The target was a bacterial thioredoxin-like fold domain-containing protein.

Target sequence: MKKIYIFGKPTCSVCKDAYNKIRYFKEKKDFNAEVIYFDMESVDGLTEGAYCEVFDIPTIIIFDEQKKELARWVKKPPISEEFLPYL

Starting nanobody, numbered sequentially along the chain: QLQLVESGGGLVQAGGSMRLSCAASGTISGYLVGWHRQAPGKQRELVARIYLGETYYDDSVKGRFTISRDNTKNTVYLQMNSLKVEDTAVYYCAAFVADPSNPYRFHTYWGQGTQVTVSS

All structures and effects on binding reported here came from computation, not experiment.

## Design 1: F106→I

The binder's F106, in CDR3, lay against target M40, L46, F55 and I57 and shared a backbone hydrogen bond with F55. With isoleucine there, the nanobody was predicted to bind far worse, and the starting sequence remained the working design. No reliable pose emerged. The shorter, branched side chain probably could not cover this hydrophobic patch.

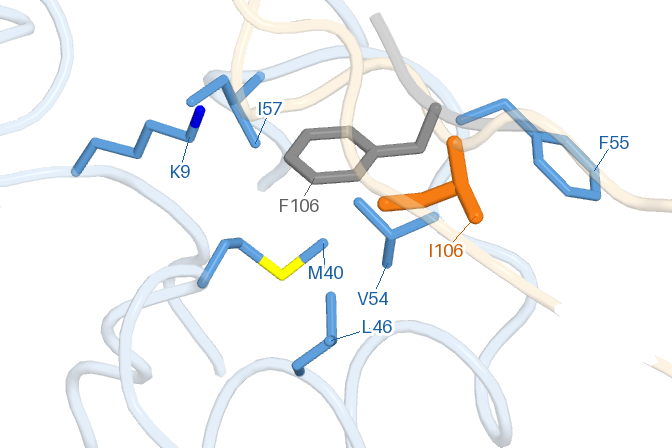
F106→I overlaid on the earlier pose, with the old side chain gray, the new one orange, and target K9, M40, L46, V54, F55 and I57 blue. The close-ups each come from a single predicted structure, whose polar contacts are dashed; some don't hold up in repeat predictions, and the text doesn't count them.

## Design 2: F96→R + R105→Q

In CDR3, F96 touched target M40, L46, G49, A50 and F55, while R105 formed a salt bridge with target D56. The pair of swaps was expected to hurt badly and was dropped. The binder could not be placed with confidence. Burying a charge, losing the salt bridge, or both could have been responsible.

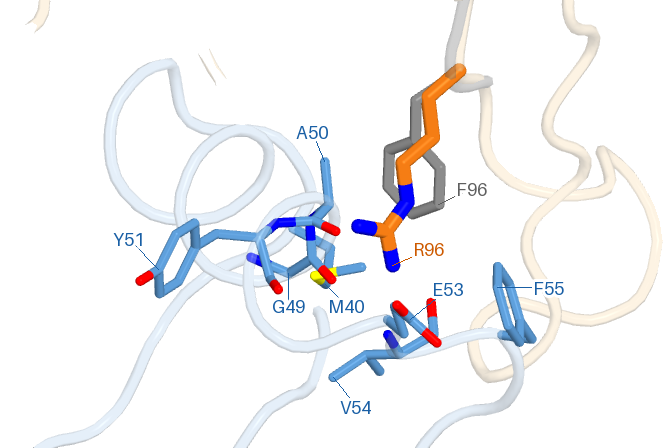
F96→R overlaid on the earlier pose, near target M40, G49, A50 and F55.

## Design 3: G53→D + T108→S

The binder's G53, in CDR2, had no steady contact with the target, and T108, in CDR3, only grazed target F55. This design was predicted to bind better and became the working design. D53 also lacked a stable partner, while S108 settled against F55. The smaller serine may have allowed a closer fit, but neither swap was tested alone.

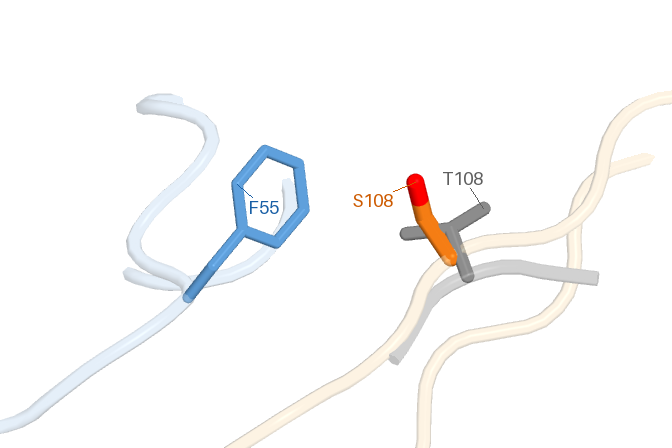
T108→S beside target F55.

## Design 4: F106→V

In the working design, F106 contacted target K9 as well as M40, L46, F55 and I57. Valine was expected to hurt greatly and was not kept. As with isoleucine, there was no dependable pose, again suggesting that a short hydrophobic side chain could not replace the ring.

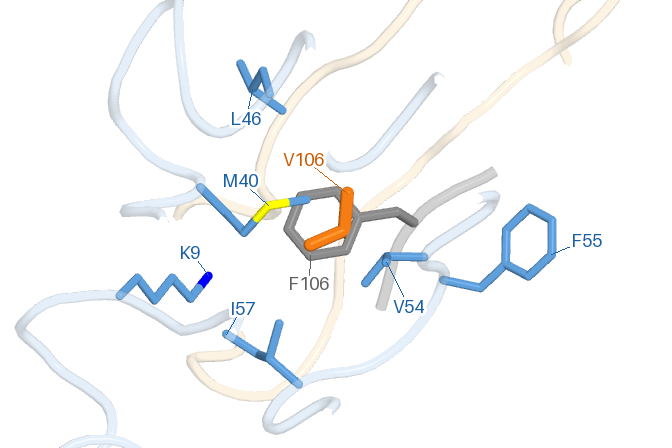
F106→V among target K9, M40, L46, V54, F55 and I57.

## Design 5: E54→Y

The binder's E54, in CDR2, rested on target V43. Tyrosine left predicted binding about the same, so glutamate stayed. Y54 also touched only V43, and its ring apparently found nothing more to cover.

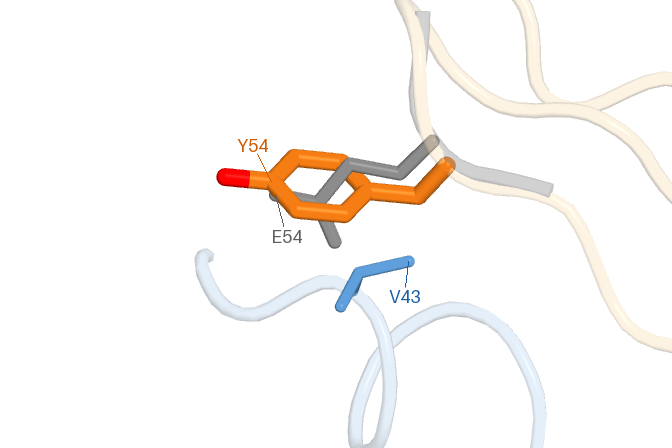
E54→Y beside target V43.

## Design 6: F106→R

Arginine replaced the binder's F106, whose ring met target K9, M40, L46, F55 and I57. The design was predicted to bind far worse and was set aside. Its placement was uncertain, but a positive charge would likely have been unwelcome among hydrophobic residues and near a lysine.

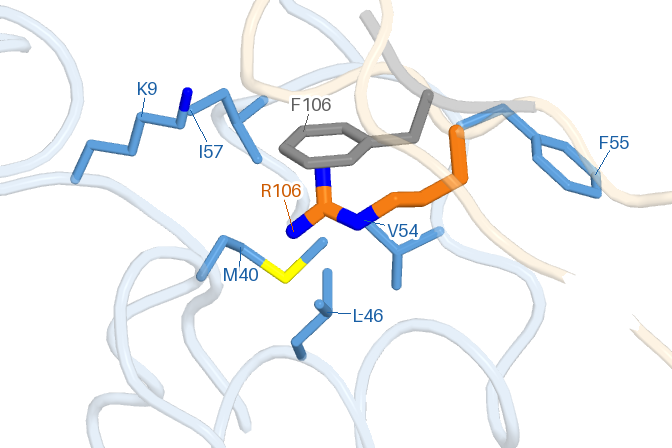
F106→R overlaid on the earlier pose, among target K9, M40, L46, F55 and I57.

## Design 7: F96→W

The binder's F96 sat against target M40, F55 and the helix residues L46, G49 and A50. Tryptophan was expected to hurt severely, and the working design stood. W96 lost M40, kept the other contacts, and reached target E53 and V54. The bulkier double ring perhaps fitted only by shifting away from M40.

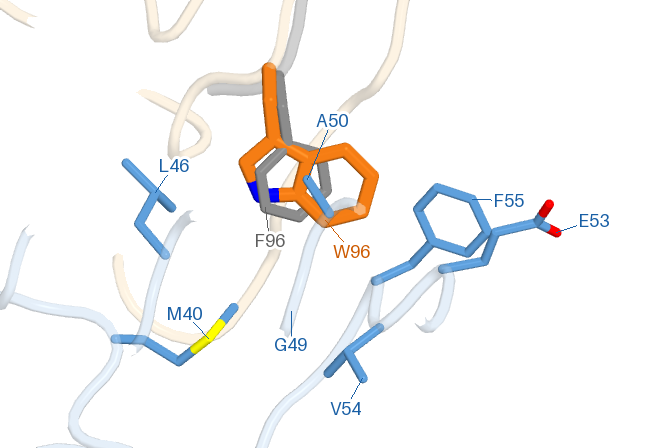
F96→W among target M40, L46, G49, A50, E53, V54 and F55.

## Design 8: Y104→M

In CDR3, Y104 touched target C12 and I57, hydrogen-bonded to the backbone of T11, and paired backbone to backbone with I57. Methionine was predicted to bind about as well and was not adopted. It lost only the T11 bond, which therefore seemed dispensable.

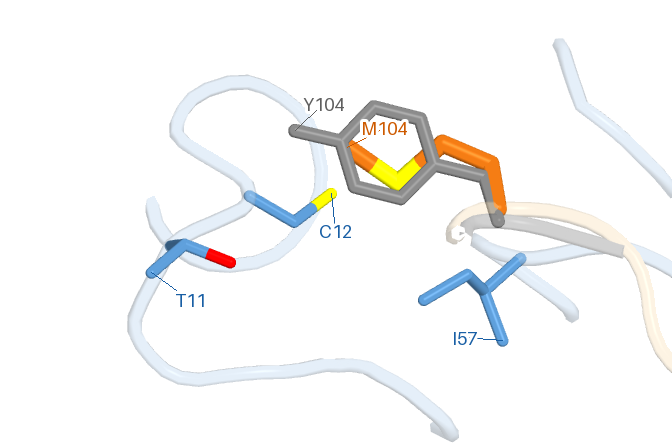
Y104→M near target T11, C12 and I57.

## Design 9: F96→Y

This swap added a hydroxyl to the binder's F96, the ring contacting target M40, L46, G49, A50 and F55. It was expected to help and entered the working design. Y96 gave up F55, retained the rest, and hydrogen-bonded to the backbone of target V54. Tyrosine probably preserved the ring's fit while adding a polar anchor, without tryptophan's bulk or arginine's charge.

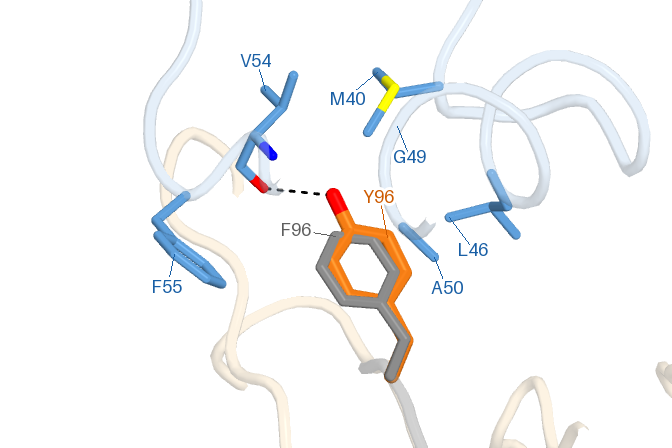
F96→Y among target M40, L46, G49, A50, V54 and F55.

## Design 10: A98→E

The binder's A98, in CDR3, scarcely reached target K9. With glutamate, the design was predicted to bind better, and the swap was carried forward. E98 formed a salt bridge with K9, the likeliest source of the gain. Elsewhere, the binder's framework L46 came into contact with target Y51.

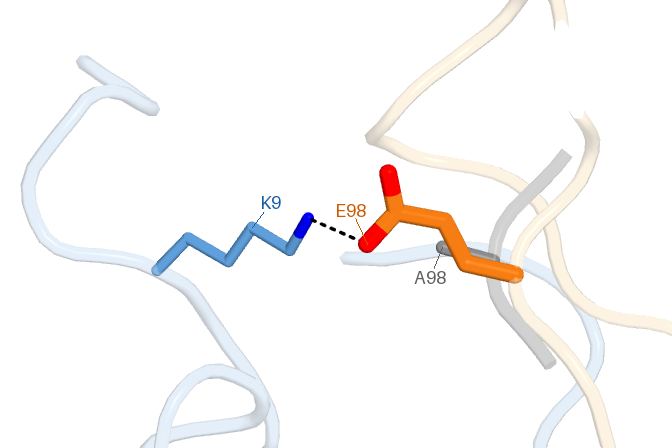
A98→E beside target K9.

## Design 11: T55→I

The binder's T55, in CDR2, made no lasting contact with the target. Isoleucine was expected to make little difference, and threonine was retained. I55 found no consistent partner either, so its added hydrophobic surface presumably went unused.

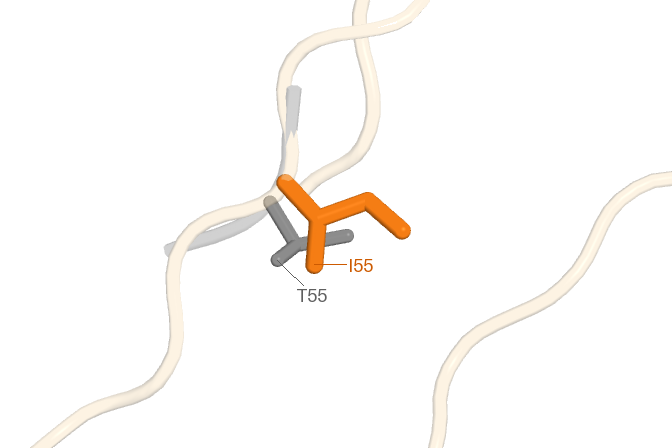
T55→I, with no target residue close enough to show.

## Design 12: Y51→N

The binder's Y51, in CDR2, lay across V43 and L46 of the target helix. Asparagine was predicted to bind much worse, so tyrosine stayed. N51 still met V43 but no longer reached target L46. The small polar amide seemed a poor cover for this nonpolar surface.

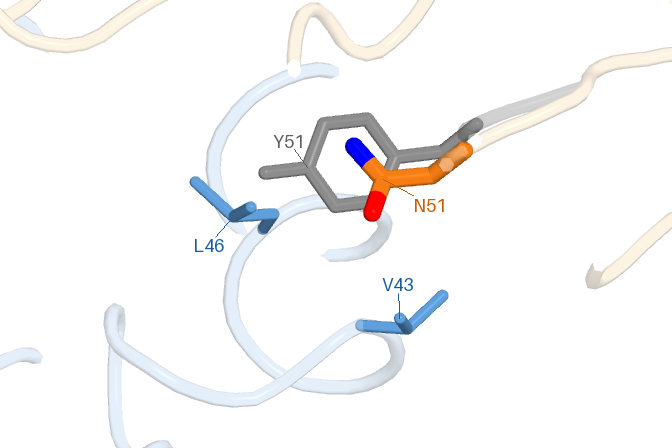
Binder Y51→N beside target V43 and L46.

## Design 13: Y104→D

By now the binder's Y104 touched target K9, C12 and I57, and hydrogen-bonded to both the side chain and backbone of T11 and to the backbone of I57. Aspartate left predicted binding essentially unchanged and was not taken forward. D104 kept only the I57 contact and backbone pairing. Together with methionine, this suggested that the main chain mattered more here than the side chain.

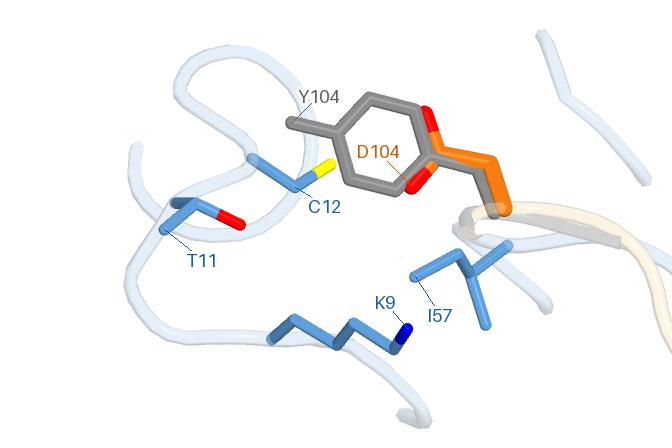
Y104→D near target K9, T11, C12 and I57.

## Design 14: F106→M

The working design's F106 nestled against target M40, L46, F55 and I57. Methionine was expected to hurt and was discarded. M106 held on to M40 and F55, including the backbone bond, but lost target L46 and I57. A long, flexible, nonpolar chain seemed to mimic the ring better than isoleucine, valine or arginine had, though only in part.

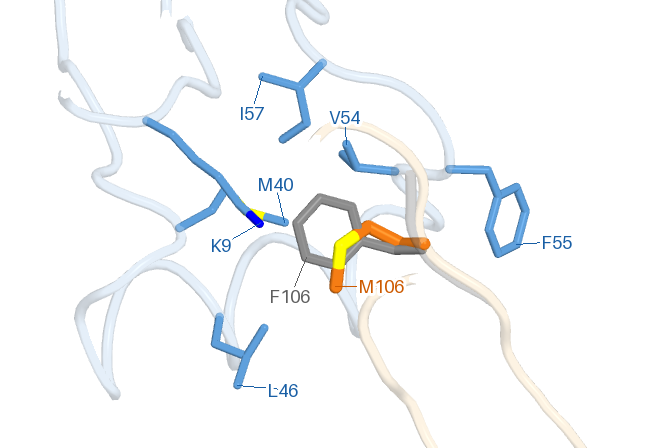
F106→M among target K9, M40, L46, V54, F55 and I57.

## Design 15: L52→Y + S108→A

The binder's L52, in CDR2, had no stable target contact at this stage, while S108 leaned on target F55. The pair was predicted to bind about equally well, and neither swap was kept. Y52 gained no steady contact, A108 still touched F55, and binder L46 parted from target Y51. The serine hydroxyl appeared unnecessary, although the two swaps could have offset each other.

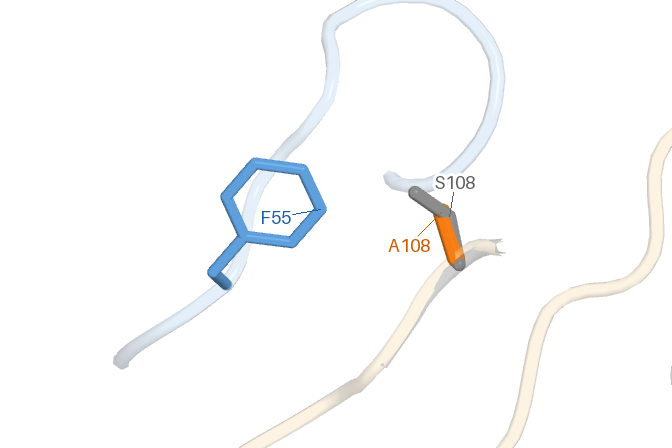
S108→A beside target F55.

## Design 16: L32→W

In CDR1, L32 touched L46 and T47 of the target helix. The tryptophan design was predicted to bind worse, and leucine remained. W32 kept both contacts, added target A50 and hydrogen-bonded to T47, but the binder's R49 lost its packing against T47. Crowding of that neighbor may have outweighed the new contacts.

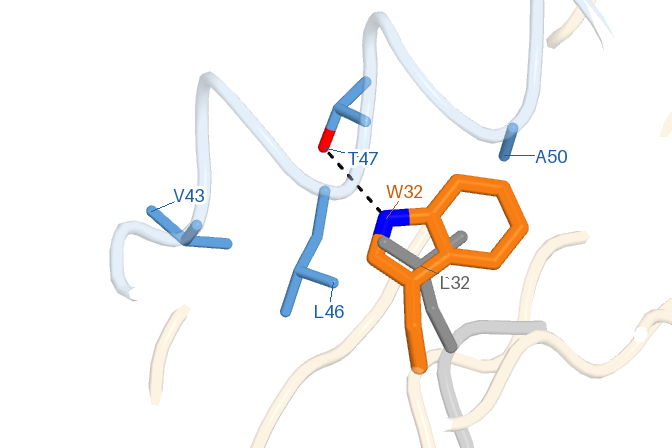
L32→W near target V43, L46, T47 and A50.

## Design 17: E98→D

The binder's E98 was salt-bridged to target K9. Shortening it to aspartate was expected to hurt, so glutamate stayed. The bridge survived, binder F106 gained contact with K9, and binder L46 lost target Y51. The shorter acid may have shifted the binder to reach K9, though the contacts did not settle the cause.

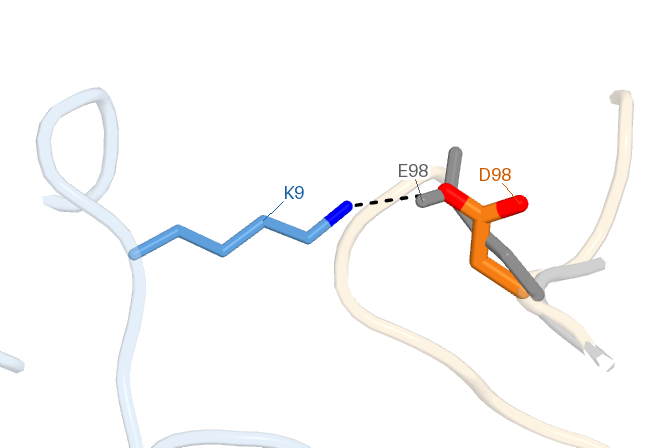
E98→D beside target K9.

## The resulting design

The best overall was design 10, carrying G53→D + F96→Y + A98→E + T108→S. It was predicted to bind far better than the starting nanobody, with a confidently modelled interface.

Final sequence: QLQLVESGGGLVQAGGSMRLSCAASGTISGYLVGWHRQAPGKQRELVARIYLDETYYDDSVKGRFTISRDNTKNTVYLQMNSLKVEDTAVYYCAAYVEDPSNPYRFHSYWGQGTQVTVSS

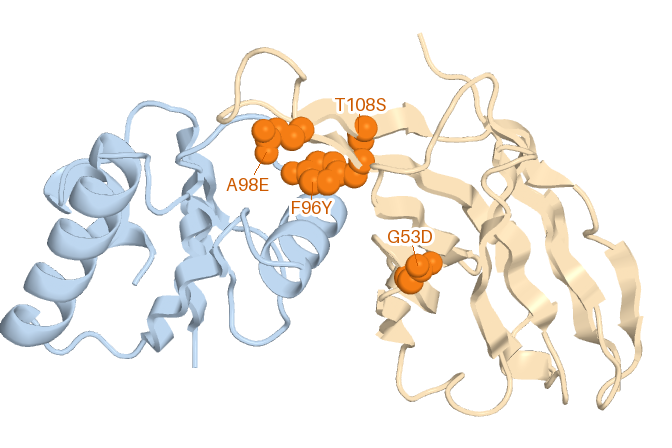
The final complex, with the target pale blue, the binder pale orange, and side chains changed from the start as orange spheres.

## What the predictions favored

The predictions favored well-sized aromatic rings on the hydrophobic surface around target M40 and L46. Binder position 106 did best with phenylalanine, and position 96 with tyrosine, which also bonded to the backbone of target V54. Along the target helix, tyrosine was preferred at binder position 51 and leucine at 32, with binder R49 hydrogen-bonding to target T47. Glutamate at 98, paired with target K9, beat both alanine and aspartate.

A small residue at binder position 108 seemed to suit target F55, although its effect was never isolated. Binder positions 54, 55 and 104 tolerated the swaps tried, with 104 always keeping its backbone bond to target I57.

The changes to avoid in the binder were aliphatic residues or arginine at 106, a small polar residue at 51, tryptophan at 32 or 96, a shorter acid at 98, and probably a positive charge at 96.